Scientist: The target is a winged helix-turn-helix transcriptional regulator from Alphaproteobacteria.

Its sequence is: MARPAALDPLFAALADPTRRAIVERLLAEGDKTVGEIAKPFRISAPAITRHLQVLENAGLIEKRVERQFRVVRARPEALRPIGSWFERQQRHWSDAFDRLEAVIAAETPKRRKS

The starting nanobody, numbered sequentially along its chain, is: QVQLVESGGGLVQPRGSLRLSCAASGFTIGFRVISWYRQAPGKEREMVSTITPFSGITNYSDSVKGRFTISRDNAKNTVYLHMNSLKPEDTAVYYCNADVDDGSPWGQGTQVTVSS

Backbone model:
């Protein structure tokens, strides 16, 4: 449905603590109606609707109609570009750290050399 | 290659305890939704517990709430299911899965048998 998108829309959607909490709860607890999502936040119905629209536009959730209720599910696959970005950063730092260790080793007399 | 391997199952007495492991290779386990499911003979697979990526918010089915604990060790790239107060109805093959709807195949699982 929604494709893995550029990182900016995903980070923008998740920059809000309410939107993060919504996504995390849906991931942990499963599909919920809009009413169930709104209940713990004690904010207005228009505010929850705006949050859900931002999440949907970023591909982080999807909505469906079941009888007379709107049901929302999180799309865990939408988080993968963020995970991949973190994995690339970890590799870059690990590689840089290995290069630093090699430089330090070359400049330090090695006691274990025979 | 993305892989999850379940282990730690066995035969245990009622009210006993067991720890299952879900070890990941090919990806970082803390960046995925990891869920434990179980399937008893003749029954459909059911969710047991879930842990979310990053912050690690947990959830449990009503049937195991208060008895089972899911946890994650990022250094070992492993998720655990700590099972306490085991009952014969907990007997099942237990599976872990990452981001259930992404088309990843289920592993072989690990058998838990609680004797009656």

All structures and outcomes here come from computed predictions of the interface, not from measurements.

What happens when the first step makes F31->L and D99->L in the nanobody?

Colleague: Computed binding goes down sharply. In the starting design, F31 in CDR1 rests against target G83, F86 and E87, while D99 in CDR3 touches target P76 and forms a salt bridge with R80. The leucines remove an aromatic ring and a charge together, and the variant has no reliable placement, so neither loss can be singled out.

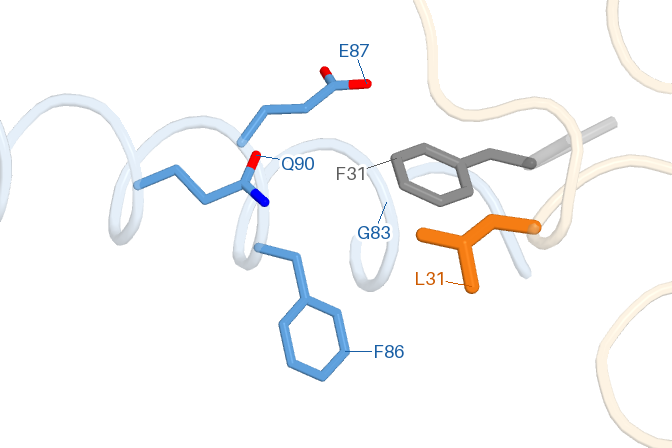
Binder F31->L near target G83, F86 and E87, with the old side chain gray, the new one orange and target residues blue. Each close-up shows one of several predicted models, with close polar atoms joined by dashes; some don't hold up in repeat predictions, and the text doesn't count them.

Scientist: What about V33->P in CDR1?

Colleague: It scores far below the starting design. V33 contacts target L27, whereas the proline variant cannot be placed with confidence. Proline restricts the backbone and removes its amide hydrogen, which may disturb this hydrophobic contact.

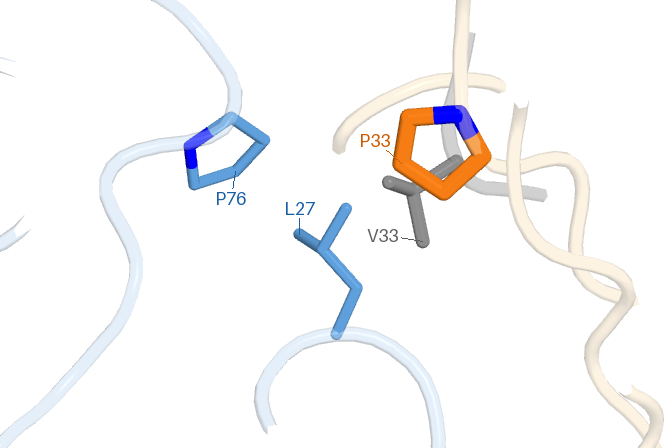
Binder V33->P near target L27 and P76.

Scientist: And P53->L in CDR2?

Colleague: That is predicted to be very damaging. P53 also lies against target L27, and no dependable complex emerges with leucine. The compact proline ring may shape the loop and fit where a longer side chain cannot.

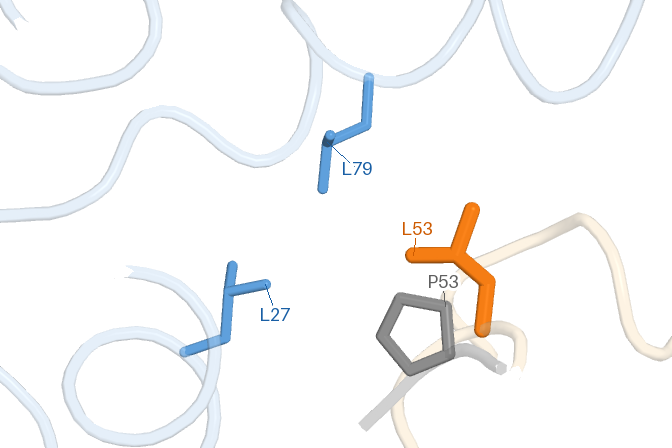
Binder P53->L near target L27 and L79.

Scientist: How does D101->K in CDR3 fare?

Colleague: It comes out about level, so the starting design remains the current lead. A salt bridge with target R73 gives way to two positive charges close together. Those contacts alone don't explain the tolerance, though they suggest this bridge contributes little.

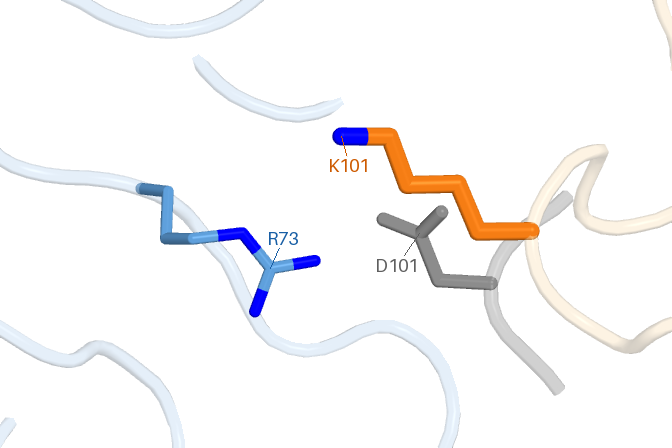
Binder D101->K near target R73.

Scientist: What does I57->L in CDR2 do?

Colleague: It comes out ahead in the prediction and becomes the current lead. Both side chains sit against target E24 and A28. With the same partners and the same size, leucine's different branching may simply fit this helix surface better.

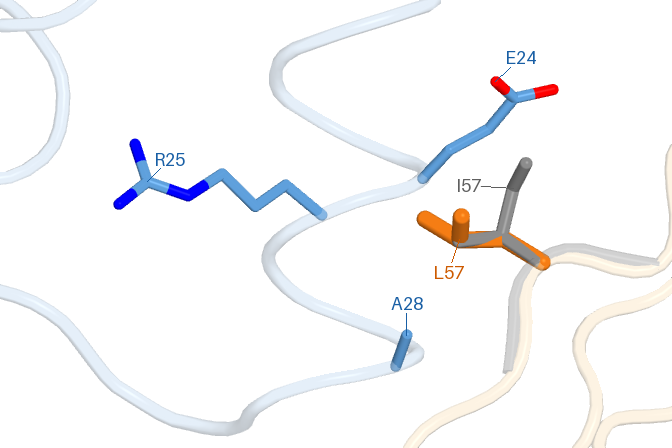
Binder I57->L near target E24, R25 and A28.

Scientist: On that design, what about T52->S with L57->V?

Colleague: Computed binding goes up, and both substitutions carry forward in the current lead. In CDR2, T52 touches target L27 and A28, whereas S52 meets E24; V57 keeps the contacts with target E24 and A28. Elsewhere, binder T28 gains target F86, binder F31 trades target E87 for I82, binder T50 gains target A28, and binder F54 loses target F86. The smaller side chains may let the loops settle differently, but neither substitution can take the credit alone.

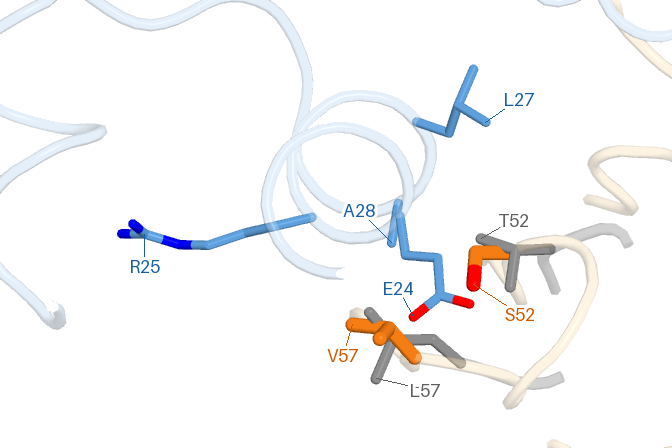
Binder T52->S and L57->V near target E24, L27 and A28.

Scientist: How does V33->A compare?

Colleague: It is expected to be a much weaker binder than the current lead. Valine reaches target L27, and with alanine the binding arrangement becomes uncertain. Since proline also fares badly, the position seems to need valine's particular hydrophobic shape.

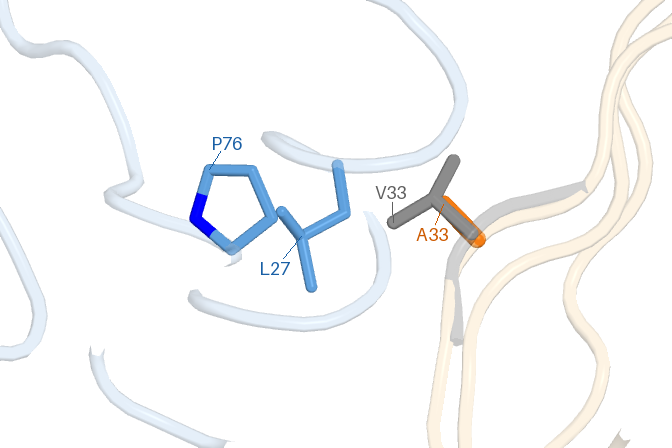
Binder V33->A, overlaid on the earlier pose, near target L27 and P76.

Scientist: What comes of S55->Y with D99->W?

Colleague: The pair falls far behind in the prediction. S55 in CDR2 hydrogen-bonds to target E24, including through the backbone, and D99 pairs with target R80. Large aromatics could crowd either polar site, but there is no trustworthy pose to show which.

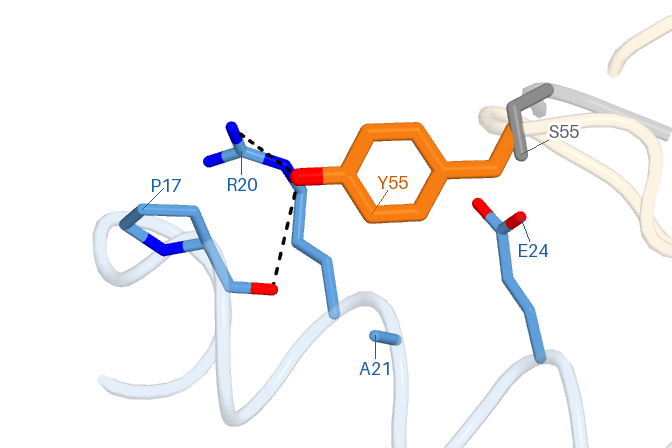
Binder S55->Y near target R20, A21 and E24.

Scientist: And T28->L with R32->Y, both in CDR1?

Colleague: Computed binding drops steeply. T28 touches target F86 and hydrogen-bonds to E87, while R32 lies against target R80. The new contacts are unresolved. Leucine lacks threonine's hydroxyl, a plausible cost, though this step cannot separate the two substitutions.

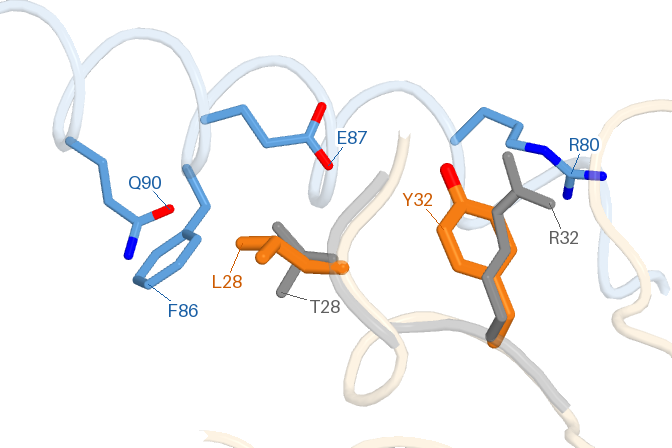
Binder T28->L and R32->Y, overlaid on the earlier pose, near target R80, F86 and E87.

Scientist: What about F54->Y with D99->E?

Colleague: Together they score far below the current lead. F54 in CDR2 nestles among target L14, E24 and L79, and D99 bridges to target R80. An added hydroxyl or a longer acidic side chain might spoil a close fit, but the variant's position is too uncertain to tell.

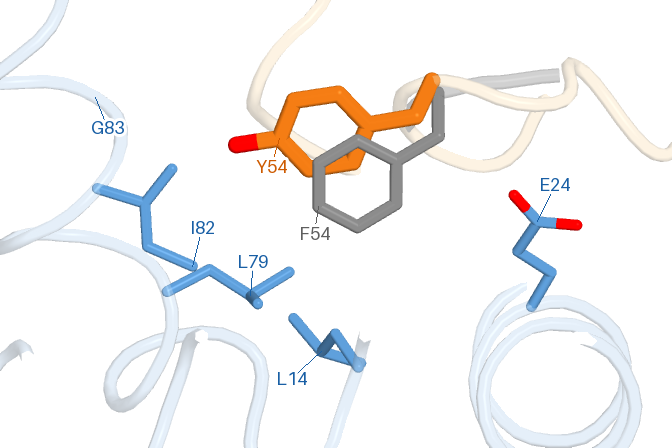
Binder F54->Y, overlaid on the earlier pose, near target L14, E24 and L79.

Scientist: How do T28->K and N59->S turn out?

Colleague: They are predicted to be highly damaging, leaving no convincing complex. N59 in CDR2 hydrogen-bonds to the backbone of target A28 and touches E29, and serine may be too short to do so. Lysine, despite complementing the charge of target E87, may not reproduce T28's hydrogen bonding. Either could be responsible.

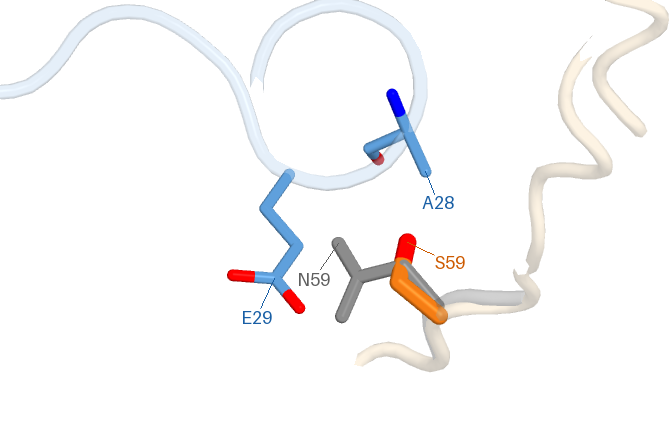
Binder N59->S, overlaid on the earlier pose, near target A28 and E29.

Scientist: And D102->Y in CDR3?

Colleague: It is predicted to be tolerated, with no clear gain, and is not carried forward. The salt bridge with target R80 disappears, while tyrosine lies against target P76 and E77. The new packing may offset the lost charge pair.

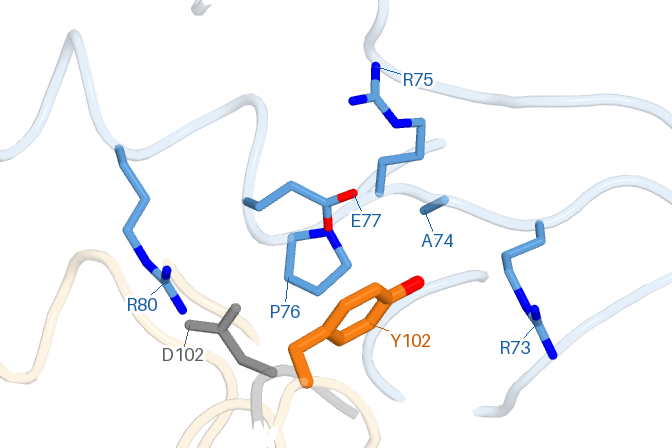
Binder D102->Y near target P76, E77 and R80.

Scientist: What happens with S52->A and F54->Y?

Colleague: That variant comes out far behind, with no settled pose in the prediction. It removes a hydroxyl beside target E24 and adds one to the ring that contacts target L14 and L79. F54->Y recurs from an earlier pair, which casts suspicion on it without isolating it.

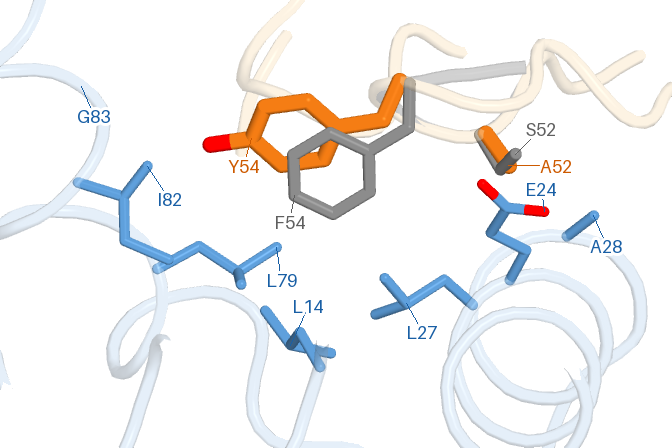
Binder S52->A and F54->Y, overlaid on the earlier pose, near target L14, E24 and L79.

Scientist: What about T28->S with P53->F?

Colleague: A much weaker binder is expected, and its contacts cannot be assigned. Serine keeps a hydroxyl that could reach target E87, while phenylalanine replaces the proline resting on target L27 and L79. The P53->L result suggests that losing proline matters, though T28->S may contribute.

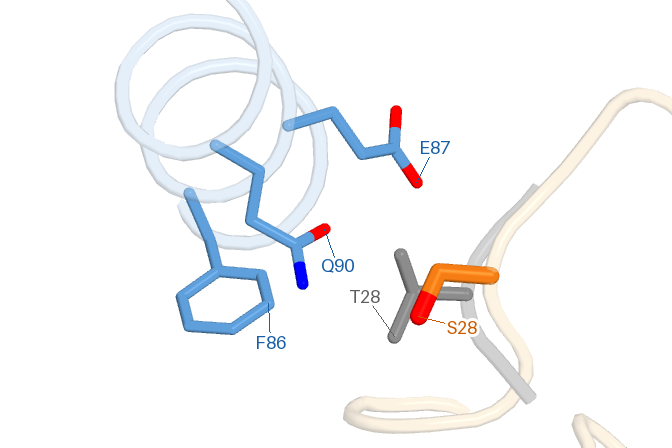
Binder T28->S, overlaid on the earlier pose, near target F86 and E87.

Scientist: How does R32->Y do alone?

Colleague: It scores below the current lead. Tyrosine keeps contact with target R80, removes the like-charge pairing and hydrogen-bonds to target E87. However, binder T28 loses a hydrogen bond and packing with that same E87, and binder P53 loses target L79. The local gain seems to be outweighed by losses elsewhere.

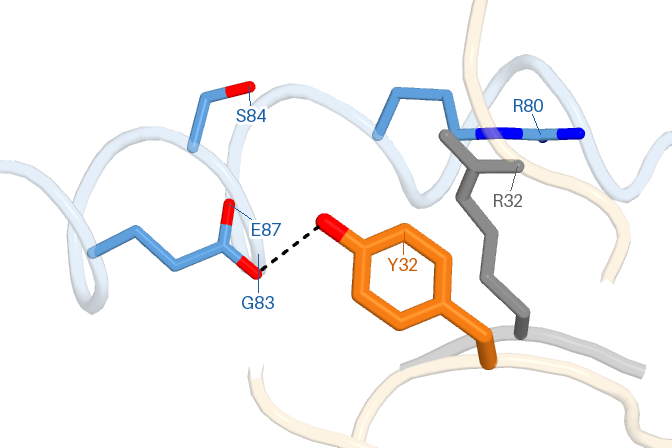
Binder R32->Y near target R80 and E87.

Scientist: And F54->H with S55->Y?

Colleague: Computed binding falls a long way, and no credible arrangement emerges. Histidine offers target L14 and L79 a smaller, more polar ring, while tyrosine may be too bulky to keep S55's hydrogen bonds with target E24. Their effects cannot be separated.

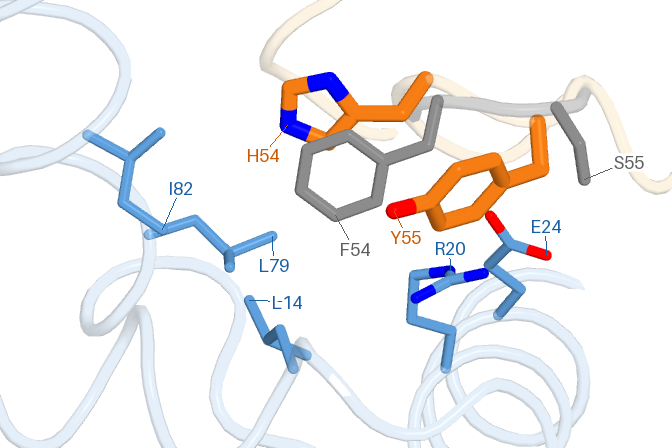
Binder F54->H and S55->Y, overlaid on the earlier pose, near target L14, E24 and L79.

Scientist: What does F54->Y do by itself?

Colleague: It is predicted to be severely damaging. Phenylalanine's contacts with target L14, E24 and L79 give way to an undetermined pose. The hydroxyl probably lacks room or a partner in this largely hydrophobic site. This substitution could account for both earlier pairs containing it, although that doesn't clear their other substitutions.

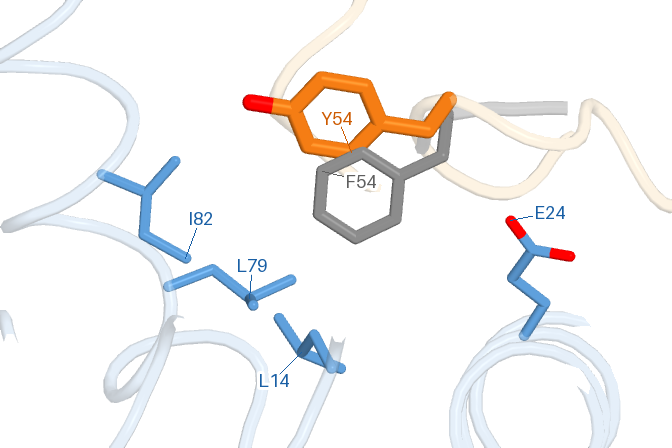
Binder F54->Y, overlaid on the earlier pose, near target L14, E24 and L79.

Scientist: What about T28->I with R32->N?

Colleague: The pair scores far below the current lead and cannot be positioned reliably. Isoleucine keeps threonine's branching but has no hydroxyl for target E87, and asparagine offers less length to lie along target R80. Either loss could matter.

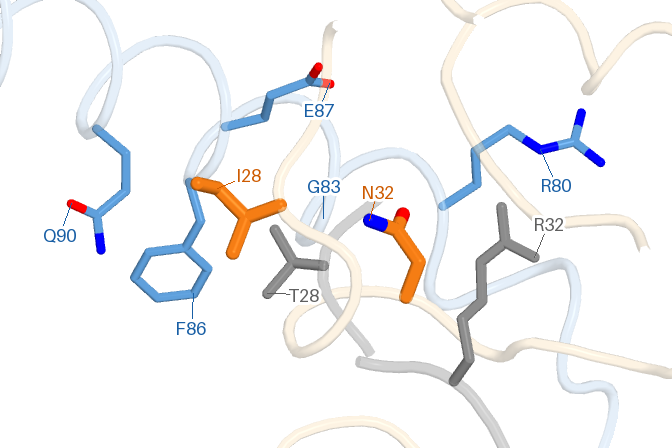
Binder T28->I and R32->N near target R80, F86 and E87.

Scientist: Which design is best overall?

Colleague: The one from the sixth step, which differs from the start by T52->S and I57->V, the latter by way of leucine. It comes out far ahead of the start, with moderate confidence in its predicted interface.

Its sequence is: QVQLVESGGGLVQPRGSLRLSCAASGFTIGFRVISWYRQAPGKEREMVSTISPFSGVTNYSDSVKGRFTISRDNAKNTVYLHMNSLKPEDTAVYYCNADVDDGSPWGQGTQVTVSS

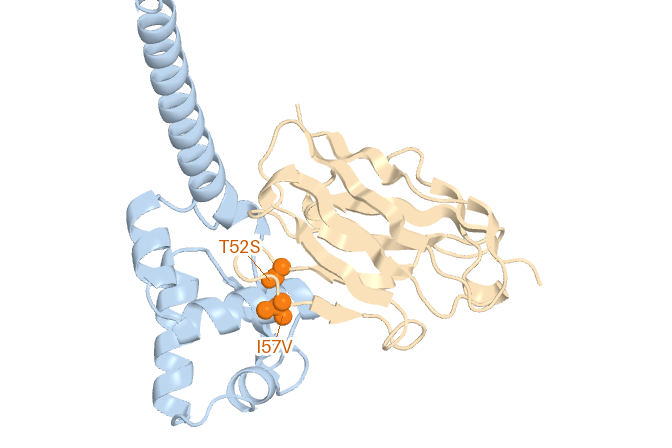
The final complex, with the target pale blue, the binder pale orange and the changed side chains, S52 and V57, as orange spheres.

Scientist: So what does this target want from a binder?

Colleague: The predictions favor closely fitted hydrophobic side chains against target L14, L27 and L79: valine at binder position 33, proline at 53 and phenylalanine at 54. Every single substitution tried there is very costly. Nearby, they favor the small S52 and V57 together, against target E24 and A28.

Around that core, the favored design keeps hydrogen bonds from binder T28, S55 and N59 to target E87, E24 and A28 respectively, binder F31 against target I82 and F86, and binder D99 paired with target R80. These positions change only in pairs, so their individual importance is less certain. Binder D101 and D102 look more permissive.

The predictions argue against added bulk or polarity in the core, against trimming binder V33, and against new contacts that come at the expense of existing ones, as with tyrosine at binder position 32.